Tuning an antibody Fv against a putative membrane protein insertion efficiency factor

This site poses a mixed chemical problem. Its helices put glutamates and arginines beside small hydrophobic patches, while its loops offer aromatic rings and a run of prolines, whose backbone can accept hydrogen bonds but cannot donate them. One antibody surface has to accommodate all of this.

The target is the putative membrane protein insertion efficiency factor of Phenylobacterium zucineum, modelled with this sequence: MNLYESCVRGALRAYKLTLSPLIGRQCRFFPTCSEYAAEALIGHGPVRGSWLTVRRLCRCHPWGPSGWDPPPPPRRKGAKWTCET

The starting Fv is: VH: QVQLVESGGGVVRPGRSLRLSCAASGFTLRYYGMNWVRQAPGKGLEWVAYISPYIGTKYYRDSVKGRFTISRDDSKNTLYLQMNSLRTEDTAVYYCARESAFYPDEDYYVSIMAVWGLGTTVTVSS VL: DIVMTQSPLSLSVTPGEPASISCRSSQSLVHYNGYNVLDWYLQKPGHSPQLLIYLASYRLSGVPDRFSGSGSGTEYTLKISRVEAEDVGVYYCMQHFGPPFTFGQGTKLEIK

Predicted starting complex, target first:
Amino acid sequence: MNLYESCVRGALRAYKLTLSPLIGRQCRFFPTCSEYAAEALIGHGPVRGSWLTVRRLCRCHPWGPSGWDPPPPPRRKGAKWTCET
Amino acid sequence: QVQLVESGGGVVRPGRSLRLSCAASGFTLRYYGMNWVRQAPGKGLEWVAYISPYIGTKYYRDSVKGRFTISRDDSKNTLYLQMNSLRTEDTAVYYCARESAFYPDEDYYVSIMAVWGLGTTVTVSS
Amino acid sequence: DIVMTQSPLSLSVTPGEPASISCRSSQSLVHYNGYNVLDWYLQKPGHSPQLLIYLASYRLSGVPDRFSGSGSGTEYTLKISRVEAEDVGVYYCMQHFGPPFTFGQGTKLEIK
Repeated sequence: MNLYESCVRGALRAYKLTLSPLIGRQCRFFPTCSEYAAEALIGHGPVRGSWLTVRRLCRCHPWGPSGWDPPPPPRRKGAKWTCET
Repeated sequence: QVQLVESGGGVVRPGRSLRLSCAASGFTLRYYGMNWVRQAPGKGLEWVAYISPYIGTKYYRDSVKGRFTISRDDSKNTLYLQMNSLRTEDTAVYYCARESAFYPDEDYYVSIMAVWGLGTTVTVSS
Repeated sequence: DIVMTQSPLSLSVTPGEPASISCRSSQSLVHYNGYNVLDWYLQKPGHSPQLLIYLASYRLSGVPDRFSGSGSGTEYTLKISRVEAEDVGVYYCMQHFGPPFTFGQGTKLEIK
């Protein structure tokens, strides 16, 4: 587990212990926005992970949709967009 | 080739514990969502637990919450299900299942249980 | 929890004839992106389950084109246009709209 992953996991834990109880659960999706963010940042890196997280936050509100909404699987090698894994 | 092999099943008395293992080969376990699904003798399939890629967010069916723990060891590329306080209704064949990514169109991904292990049998009887 | 109800629970079909299995959910399985989040599995006797259809209508690579899925909202159907002997087993629908993920009871397909 590298330093970046450790920092992201640490930030998630800190959020869960401090701010999460105070804010409560506002998101109707699974996983929650903080869990989505950590998964996206670790899987996709800081740039794409952050963009995915912002898009997820736009969907998360009390009147919004619900359901299973994990981050998409990452591409491990660079470059060409394809429609297969 | 991608393969999942479960182990650790057996016969135990109610109230005891077992730990199931699911050894993965041909892929790196931590990159994929993983599930445990069980099937009681002569009955249908029943989802048990899920663990997310990377951070390991966990979900359980209600009947096993607090008793079962899904986990993984990335260094051993192995998924686990720790089953405590076993009951007779937990008697089943337990499968581990990996999600695979599918592309219904060029702008969307979905992850679906597509790779299944062979199953390991757990019998809880007095 | 989303309850998945399959009908019929048992089906006996003459080889070469069509078969139809329906699956009803207790709530809509339509995702915000418009897809119906329901999958079909086949468990052949003595084997692990195998995925056939995902997102209600998308056939997995390697699955014969005699299998087709349809439906939306709360009602879904798996059709086999010409049943063959190798199609014997138990068919399950599953919702993965949200945890806890749930299966239907299963439909056992037999050859007459």

All structures here are computed, and every effect on binding comes from a calculation rather than an experiment. Numbering runs sequentially along each chain instead of following an antibody scheme. Binder residues are labelled heavy-chain or light-chain, and the rest belong to the target.

At the outset, target Trp68 is surrounded by heavy-chain Tyr50 and Tyr59 and light-chain Pro99 and Phe101. CDR-H2 lies against the helical surface from Glu35 to Gly43, and CDR-H3 reaches Pro72 and Pro73. Each round is compared with the baseline, meaning the best design so far.

Round 1 makes heavy-chain Ile55Arg and Glu106Ile. Following these edits, the target is predicted to be bound far worse than by the baseline. Heavy-chain Ile55, in CDR-H2, rests against Glu35, Ala38 and Glu39, while heavy-chain Glu106, in CDR-H3, has no lasting contact. Arginine looks attractive beside glutamates, but it may fit poorly where a compact hydrophobic side chain lies against the helix. That is only an inference, since the variant cannot be placed reliably and either edit could be responsible. Both are dropped.

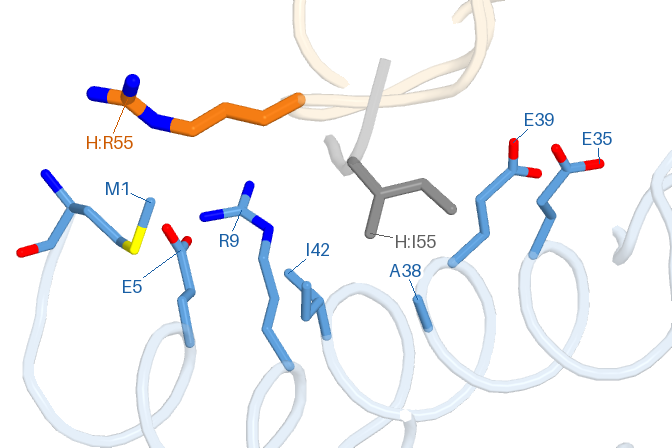
Heavy-chain Ile55Arg is shown near target Glu35, Ala38 and Glu39, with the old side chain gray, the new one orange and target residues blue. Throughout, dashed lines are the polar contacts of just the one model drawn; the description keeps to bonds found in a majority of the models.

Round 2 combines heavy-chain Ala101Gly and Ser111Tyr with light-chain Leu60Ala. The set is computed to be favorable for binding and becomes the baseline. In CDR-H3, heavy-chain Ser111 only grazes Pro73, whereas the tyrosine lies against Pro70 and Pro73 and hydrogen-bonds to the Pro71 backbone. Tyrosine suits prolines, offering a flat face to their rings and a donor to their carbonyls. Heavy-chain Gly101 gives up most of the alanine's contact with Pro73, which heavy-chain Tyr103 now reaches, and light-chain position 60 makes no steady contact either way. The new tyrosine is a plausible contributor, but it is never tested alone.

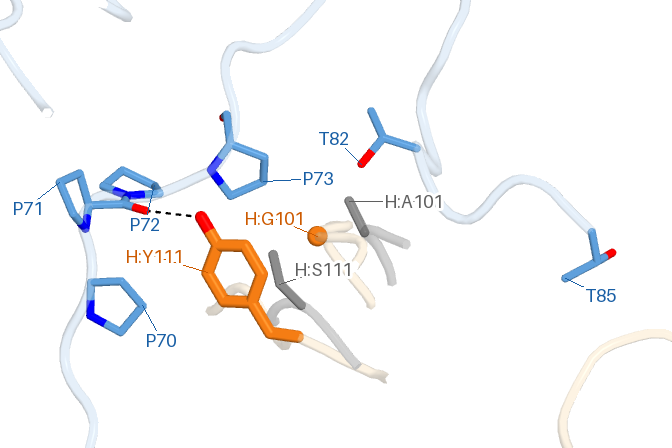
Heavy-chain Ser111Tyr and Ala101Gly are shown with target Pro70 through Pro73.

Round 3 pairs heavy-chain Ile112Ala with light-chain Gly98Glu. This leaves the binder's predicted hold far looser than the baseline's, so neither is kept. Heavy-chain Ile112 in CDR-H3 contacts Cys83, and light-chain Gly98 in CDR-L3 just brushes Trp68. Alanine removes hydrophobic bulk, while glutamate adds size and charge beside an aromatic patch. Without a dependable model of the complex, these possible costs cannot be separated.

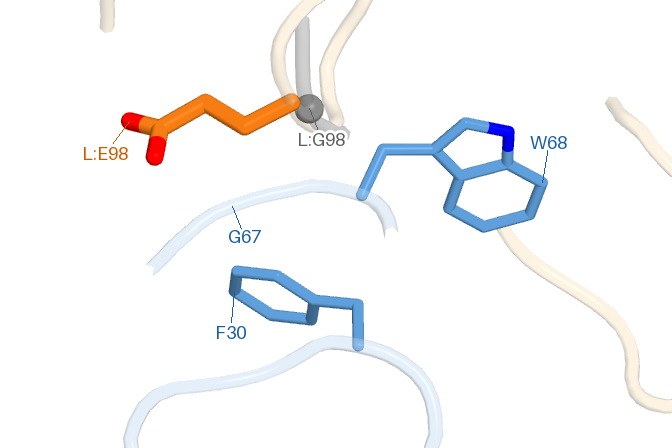
Light-chain Gly98Glu is shown with target Phe30, Gly67 and Trp68.

Round 4 tries heavy-chain Arg30Tyr, Gly33Pro and Tyr109His. With these in place, the binder appears to roughly match the baseline in modelled binding, and the baseline stands. In CDR-H1, heavy-chain Arg30 forms a salt bridge with Glu5 but sits near the like-charged Arg9. Tyrosine hydrogen-bonds to both, which may be an even trade. Heavy-chain position 33 stays out of steady contact. In CDR-H3, heavy-chain His109 reproduces the tyrosine's hydrogen bond to the Pro70 backbone and its packing along Pro71 to Pro73, as one might expect of another flat ring with a donor.

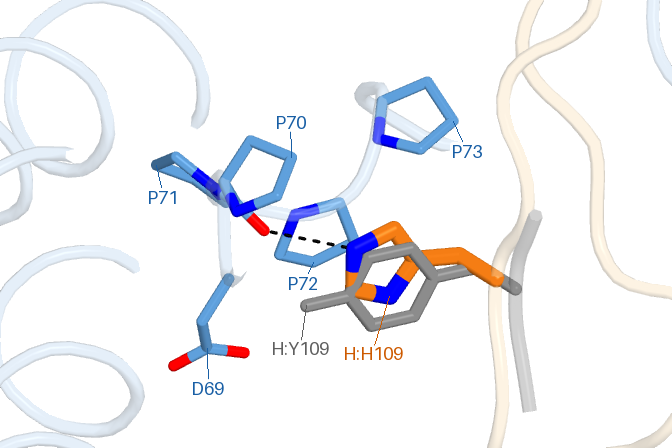
Heavy-chain Tyr109His is shown with target Asp69 through Pro73.

Round 5 brings heavy-chain Tyr103Met and Tyr109Leu together with light-chain Phe101Ile. If we introduce these, what we see is far looser predicted binding, and all are discarded. In the baseline, heavy-chain Tyr103 covers Pro72, Pro73 and Arg75 and hydrogen-bonds to the Pro73 backbone. Heavy-chain Tyr109 lines the same proline run, and light-chain Phe101 meets Trp68. The variant has no trustworthy pose. Each replacement removes a ring and none supplies a side-chain donor, a likely explanation for the set as a whole.

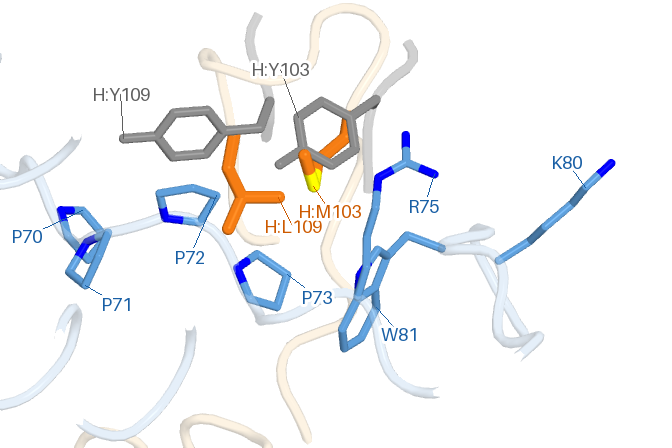
Heavy-chain Tyr109Leu and Tyr103Met are shown with target Pro70 through Pro73 and Arg75.

Round 6 joins heavy-chain Tyr109His to light-chain His31Phe. Following these edits, the target is expected to be bound about as well as by the baseline, which stays. Heavy-chain His109 again preserves the tyrosine's contacts. In CDR-L1, light-chain His31 hydrogen-bonds to the Trp68 backbone, whereas phenylalanine spreads over Phe29, Gly67, Trp68 and Asp69. A polar contact is exchanged for broader packing, with no net gain for this pair.

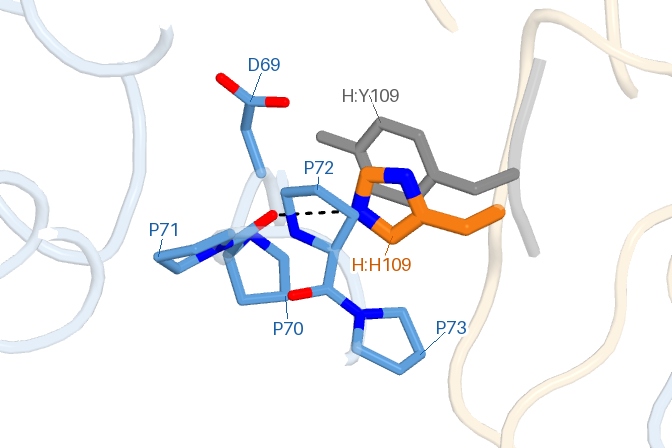
Target Asp69 and Pro70 through Pro73 are drawn beside heavy-chain Tyr109His.

Round 7 combines heavy-chain Tyr109His with light-chain Gly98Glu. The pair is probably unfavorable for predicted binding and is set aside. The glutamate reaches Phe30, where the glycine only skimmed Trp68. This time heavy-chain His109 retains Pro72 and Pro73 but loses Pro71 and the hydrogen bond to Pro70. That thinner contact with the prolines could explain a decline, though the decline itself is uncertain.

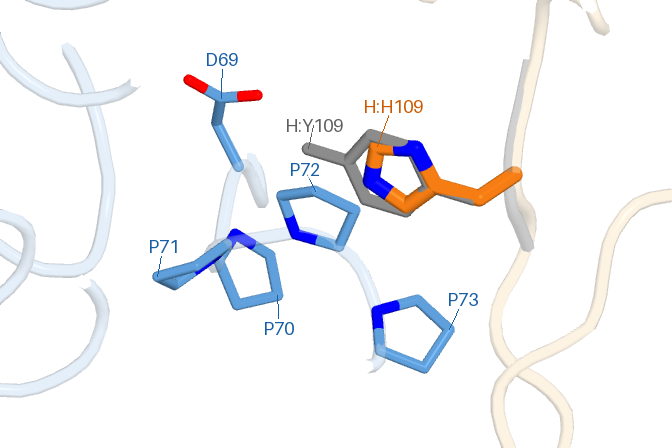
Heavy-chain Tyr109His appears alongside the target segment from Asp69 to Pro73.

Round 8 makes heavy-chain Ser52Lys and Tyr59Val, both in CDR-H2. They leave the modelled hold on the target far looser, and the baseline is unchanged. Heavy-chain Ser52 lightly touches Glu39, and heavy-chain Tyr59 leans on Phe30 and Trp68. The variant's placement is unreliable, but valine presumably cannot span those rings, and lysine may be too long for the serine's position despite the nearby acid.

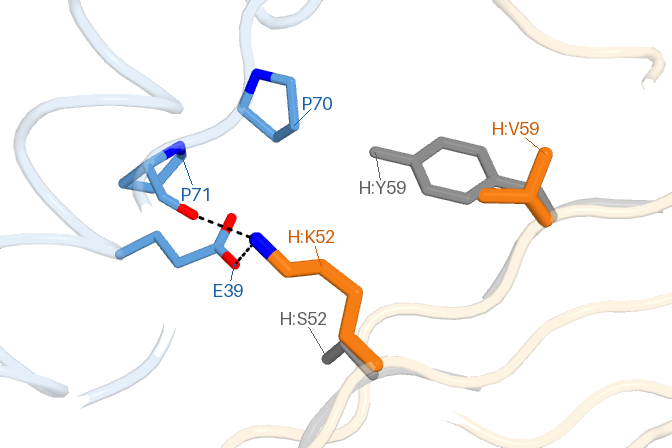
Heavy-chain Ser52Lys and Tyr59Val are shown with target Glu39, Pro70 and Pro71, with the old binder laid onto the new pose.

Round 9 pairs heavy-chain Pro104Ile with light-chain Phe101Trp. With these in place, the binder is predicted to outbind the baseline, and both carry forward. The tryptophan in CDR-L3 contacts Trp68 just as the phenylalanine does, and heavy-chain position 104 in CDR-H3 has no steady contact before or after. Elsewhere, light-chain Phe97 picks up Ser66, while contacts with Glu84 and Trp81 and a hydrogen bond to Trp68 disappear. The contacts do not really explain the gain. A larger ring or a loop freed of its proline might contribute.

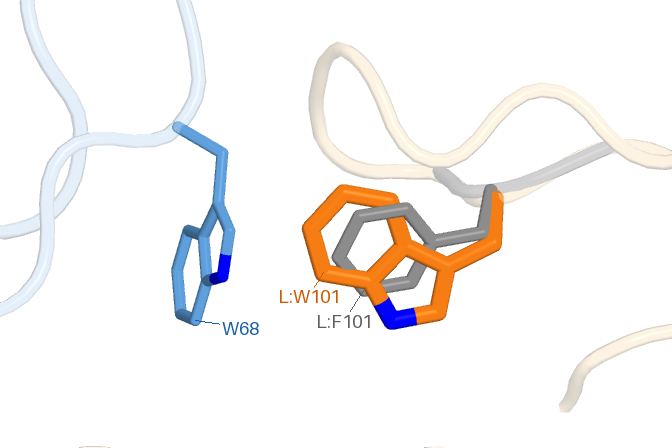
Light-chain Phe101Trp is shown with target Trp68.

Round 10 retries heavy-chain Tyr109His and light-chain His31Phe on this new baseline. If we introduce them, computed binding stays about level, so they are not adopted. Light-chain Phe31 again replaces a backbone hydrogen bond with packing on Phe29 and Gly67 through Asp69. Heavy-chain His109 keeps the bond to Pro70 but lets go of Pro71. Light-chain Tyr32 also loses Asp69 and heavy-chain Tyr111 loses Pro73, perhaps offsetting the added packing.

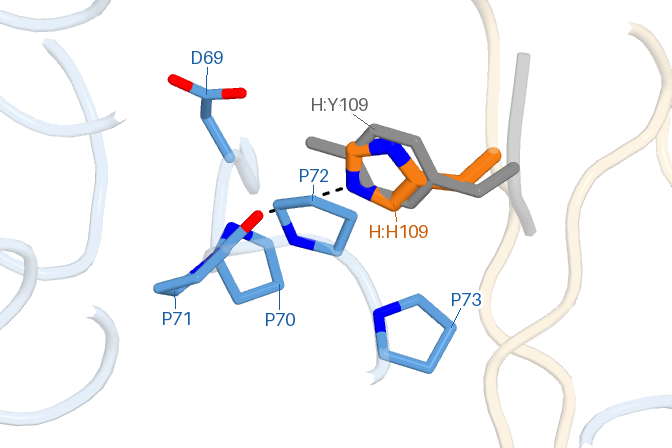
The close-up shows heavy-chain Tyr109His and target Asp69 through Pro73.

Round 11 makes heavy-chain Tyr50Leu, Ser52His and Tyr109Lys. Following these edits, the target is predicted to be bound far worse than by the baseline, and none survives. They take one ring away from Trp68 and another from the proline run, and add bulk beside Glu39. No credible pose emerges. Both larger residues tried at heavy-chain position 52 come with the loss of a tyrosine, so we cannot tell whether the serine itself matters.

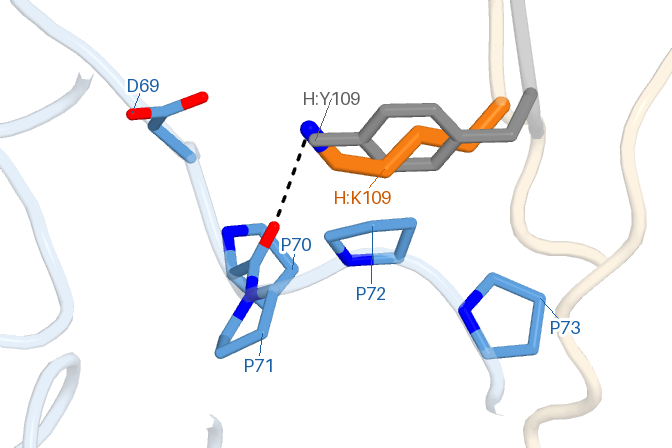
Heavy-chain Tyr109Lys is shown with target Asp69 through Pro73.

Round 12 combines light-chain His31Phe with the light-chain reversion Trp101Phe. The pair is slightly favorable for computed binding and becomes the baseline. Light-chain Phe31 trades the histidine's hydrogen bond for the same broad packing as before, and neighboring light-chain Tyr32 loses Asp69. The restored phenylalanine still meets Trp68, so tryptophan is evidently not required there. Because light-chain His31Phe is neutral in its earlier pairings, its value may depend on context.

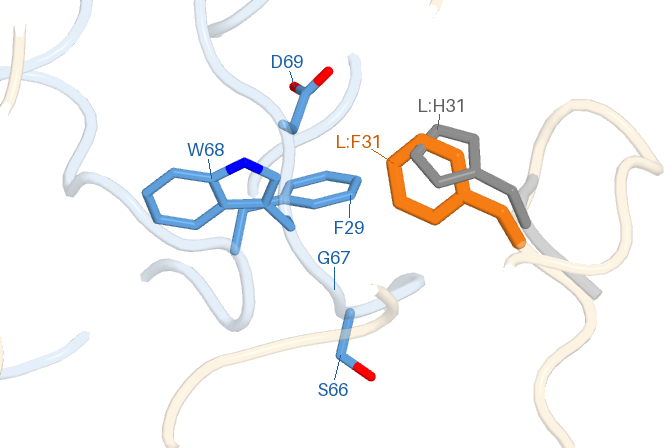
Light-chain His31Phe is shown with target Phe29 and Ser66 through Asp69.

Round 13 tests heavy-chain Arg30Tyr and Tyr109His. They leave the predicted hold about as it was, and neither is taken up. Heavy-chain Tyr30 again swaps the Glu5 salt bridge for hydrogen bonds to Glu5 and Arg9, and heavy-chain His109 maintains the contacts from Pro70 to Pro73. Together with round 4, this suggests that both are tolerated alternatives.

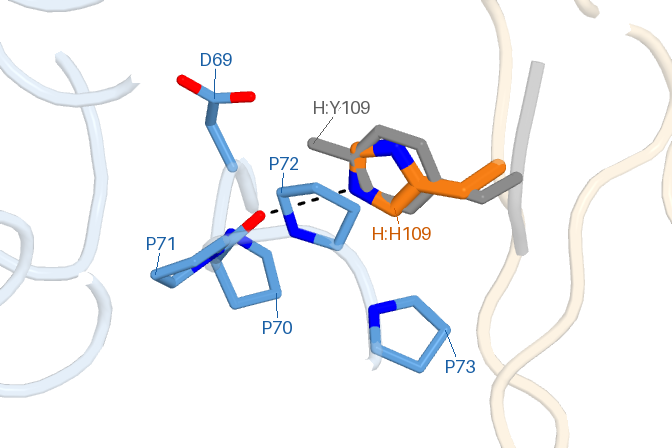
Target Asp69 through Pro73 are shown around heavy-chain Tyr109His.

Round 14 combines heavy-chain Ser100Asp and Tyr109His with light-chain Gly98Glu. With these in place, the binder is expected to roughly match the baseline, which is retained. Heavy-chain position 100 in CDR-H3 has no steady contact as either residue, heavy-chain His109 keeps the tyrosine's contacts, and light-chain Glu98 again reaches Phe30. The glutamate can therefore be accommodated in some settings. That casts suspicion on heavy-chain Ile112Ala in round 3, although the backgrounds differ.

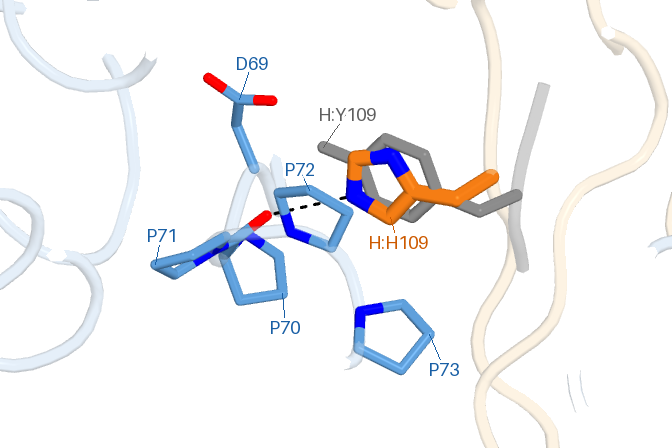
Heavy-chain Tyr109His is drawn next to target Asp69 and the prolines from Pro70 to Pro73.

The best design overall comes from round 12 and carries heavy-chain Ala101Gly, Pro104Ile and Ser111Tyr with light-chain His31Phe and Leu60Ala. It is predicted to bind far better than the starting Fv, with moderate confidence in the modelled interface.

Its sequence is: VH: QVQLVESGGGVVRPGRSLRLSCAASGFTLRYYGMNWVRQAPGKGLEWVAYISPYIGTKYYRDSVKGRFTISRDDSKNTLYLQMNSLRTEDTAVYYCARESGFYIDEDYYVYIMAVWGLGTTVTVSS VL: DIVMTQSPLSLSVTPGEPASISCRSSQSLVFYNGYNVLDWYLQKPGHSPQLLIYLASYRASGVPDRFSGSGSGTEYTLKISRVEAEDVGVYYCMQHFGPPFTFGQGTKLEIK

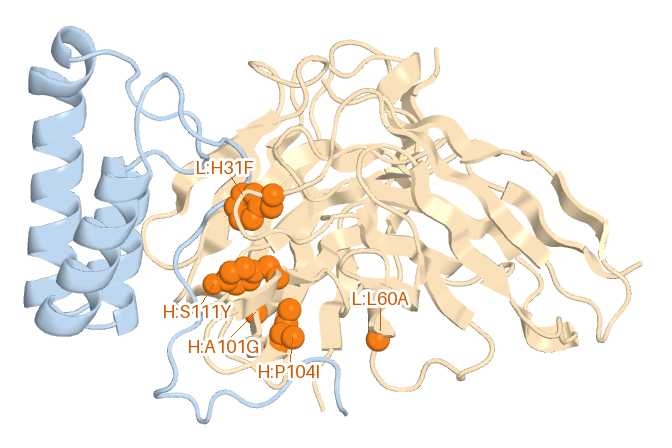
The whole final complex is shown with the target pale blue, the binder pale orange and the side chains that differ from the start as orange spheres.

What the predictions favor is aromatic coverage of the target's loops. Along Pro70 to Pro73, they favor rings that can also donate hydrogen bonds: tyrosines at heavy-chain 103, 109 and 111, with histidine usually an adequate substitute at heavy-chain 109. Around Trp68, Phe29 and Phe30, the preferred design uses heavy-chain Tyr50 and Tyr59 and light-chain Phe31, Tyr32, Phe97 and Pro99, and either phenylalanine or tryptophan serves at light-chain 101. It keeps hydrophobic packing from heavy-chain Tyr54 and Ile55 on the helical surface and from heavy-chain Ile112 on Cys83, while heavy-chain 30 accepts arginine or tyrosine.

The predictions argue against replacing interface rings with aliphatic or charged side chains. They also suggest caution about shrinking heavy-chain Ile112 or putting long cations at heavy-chain 52 and 55 merely because glutamates are close. Each of these warnings rests on combined edits, so the overall pattern is firmer than the verdict on any single position.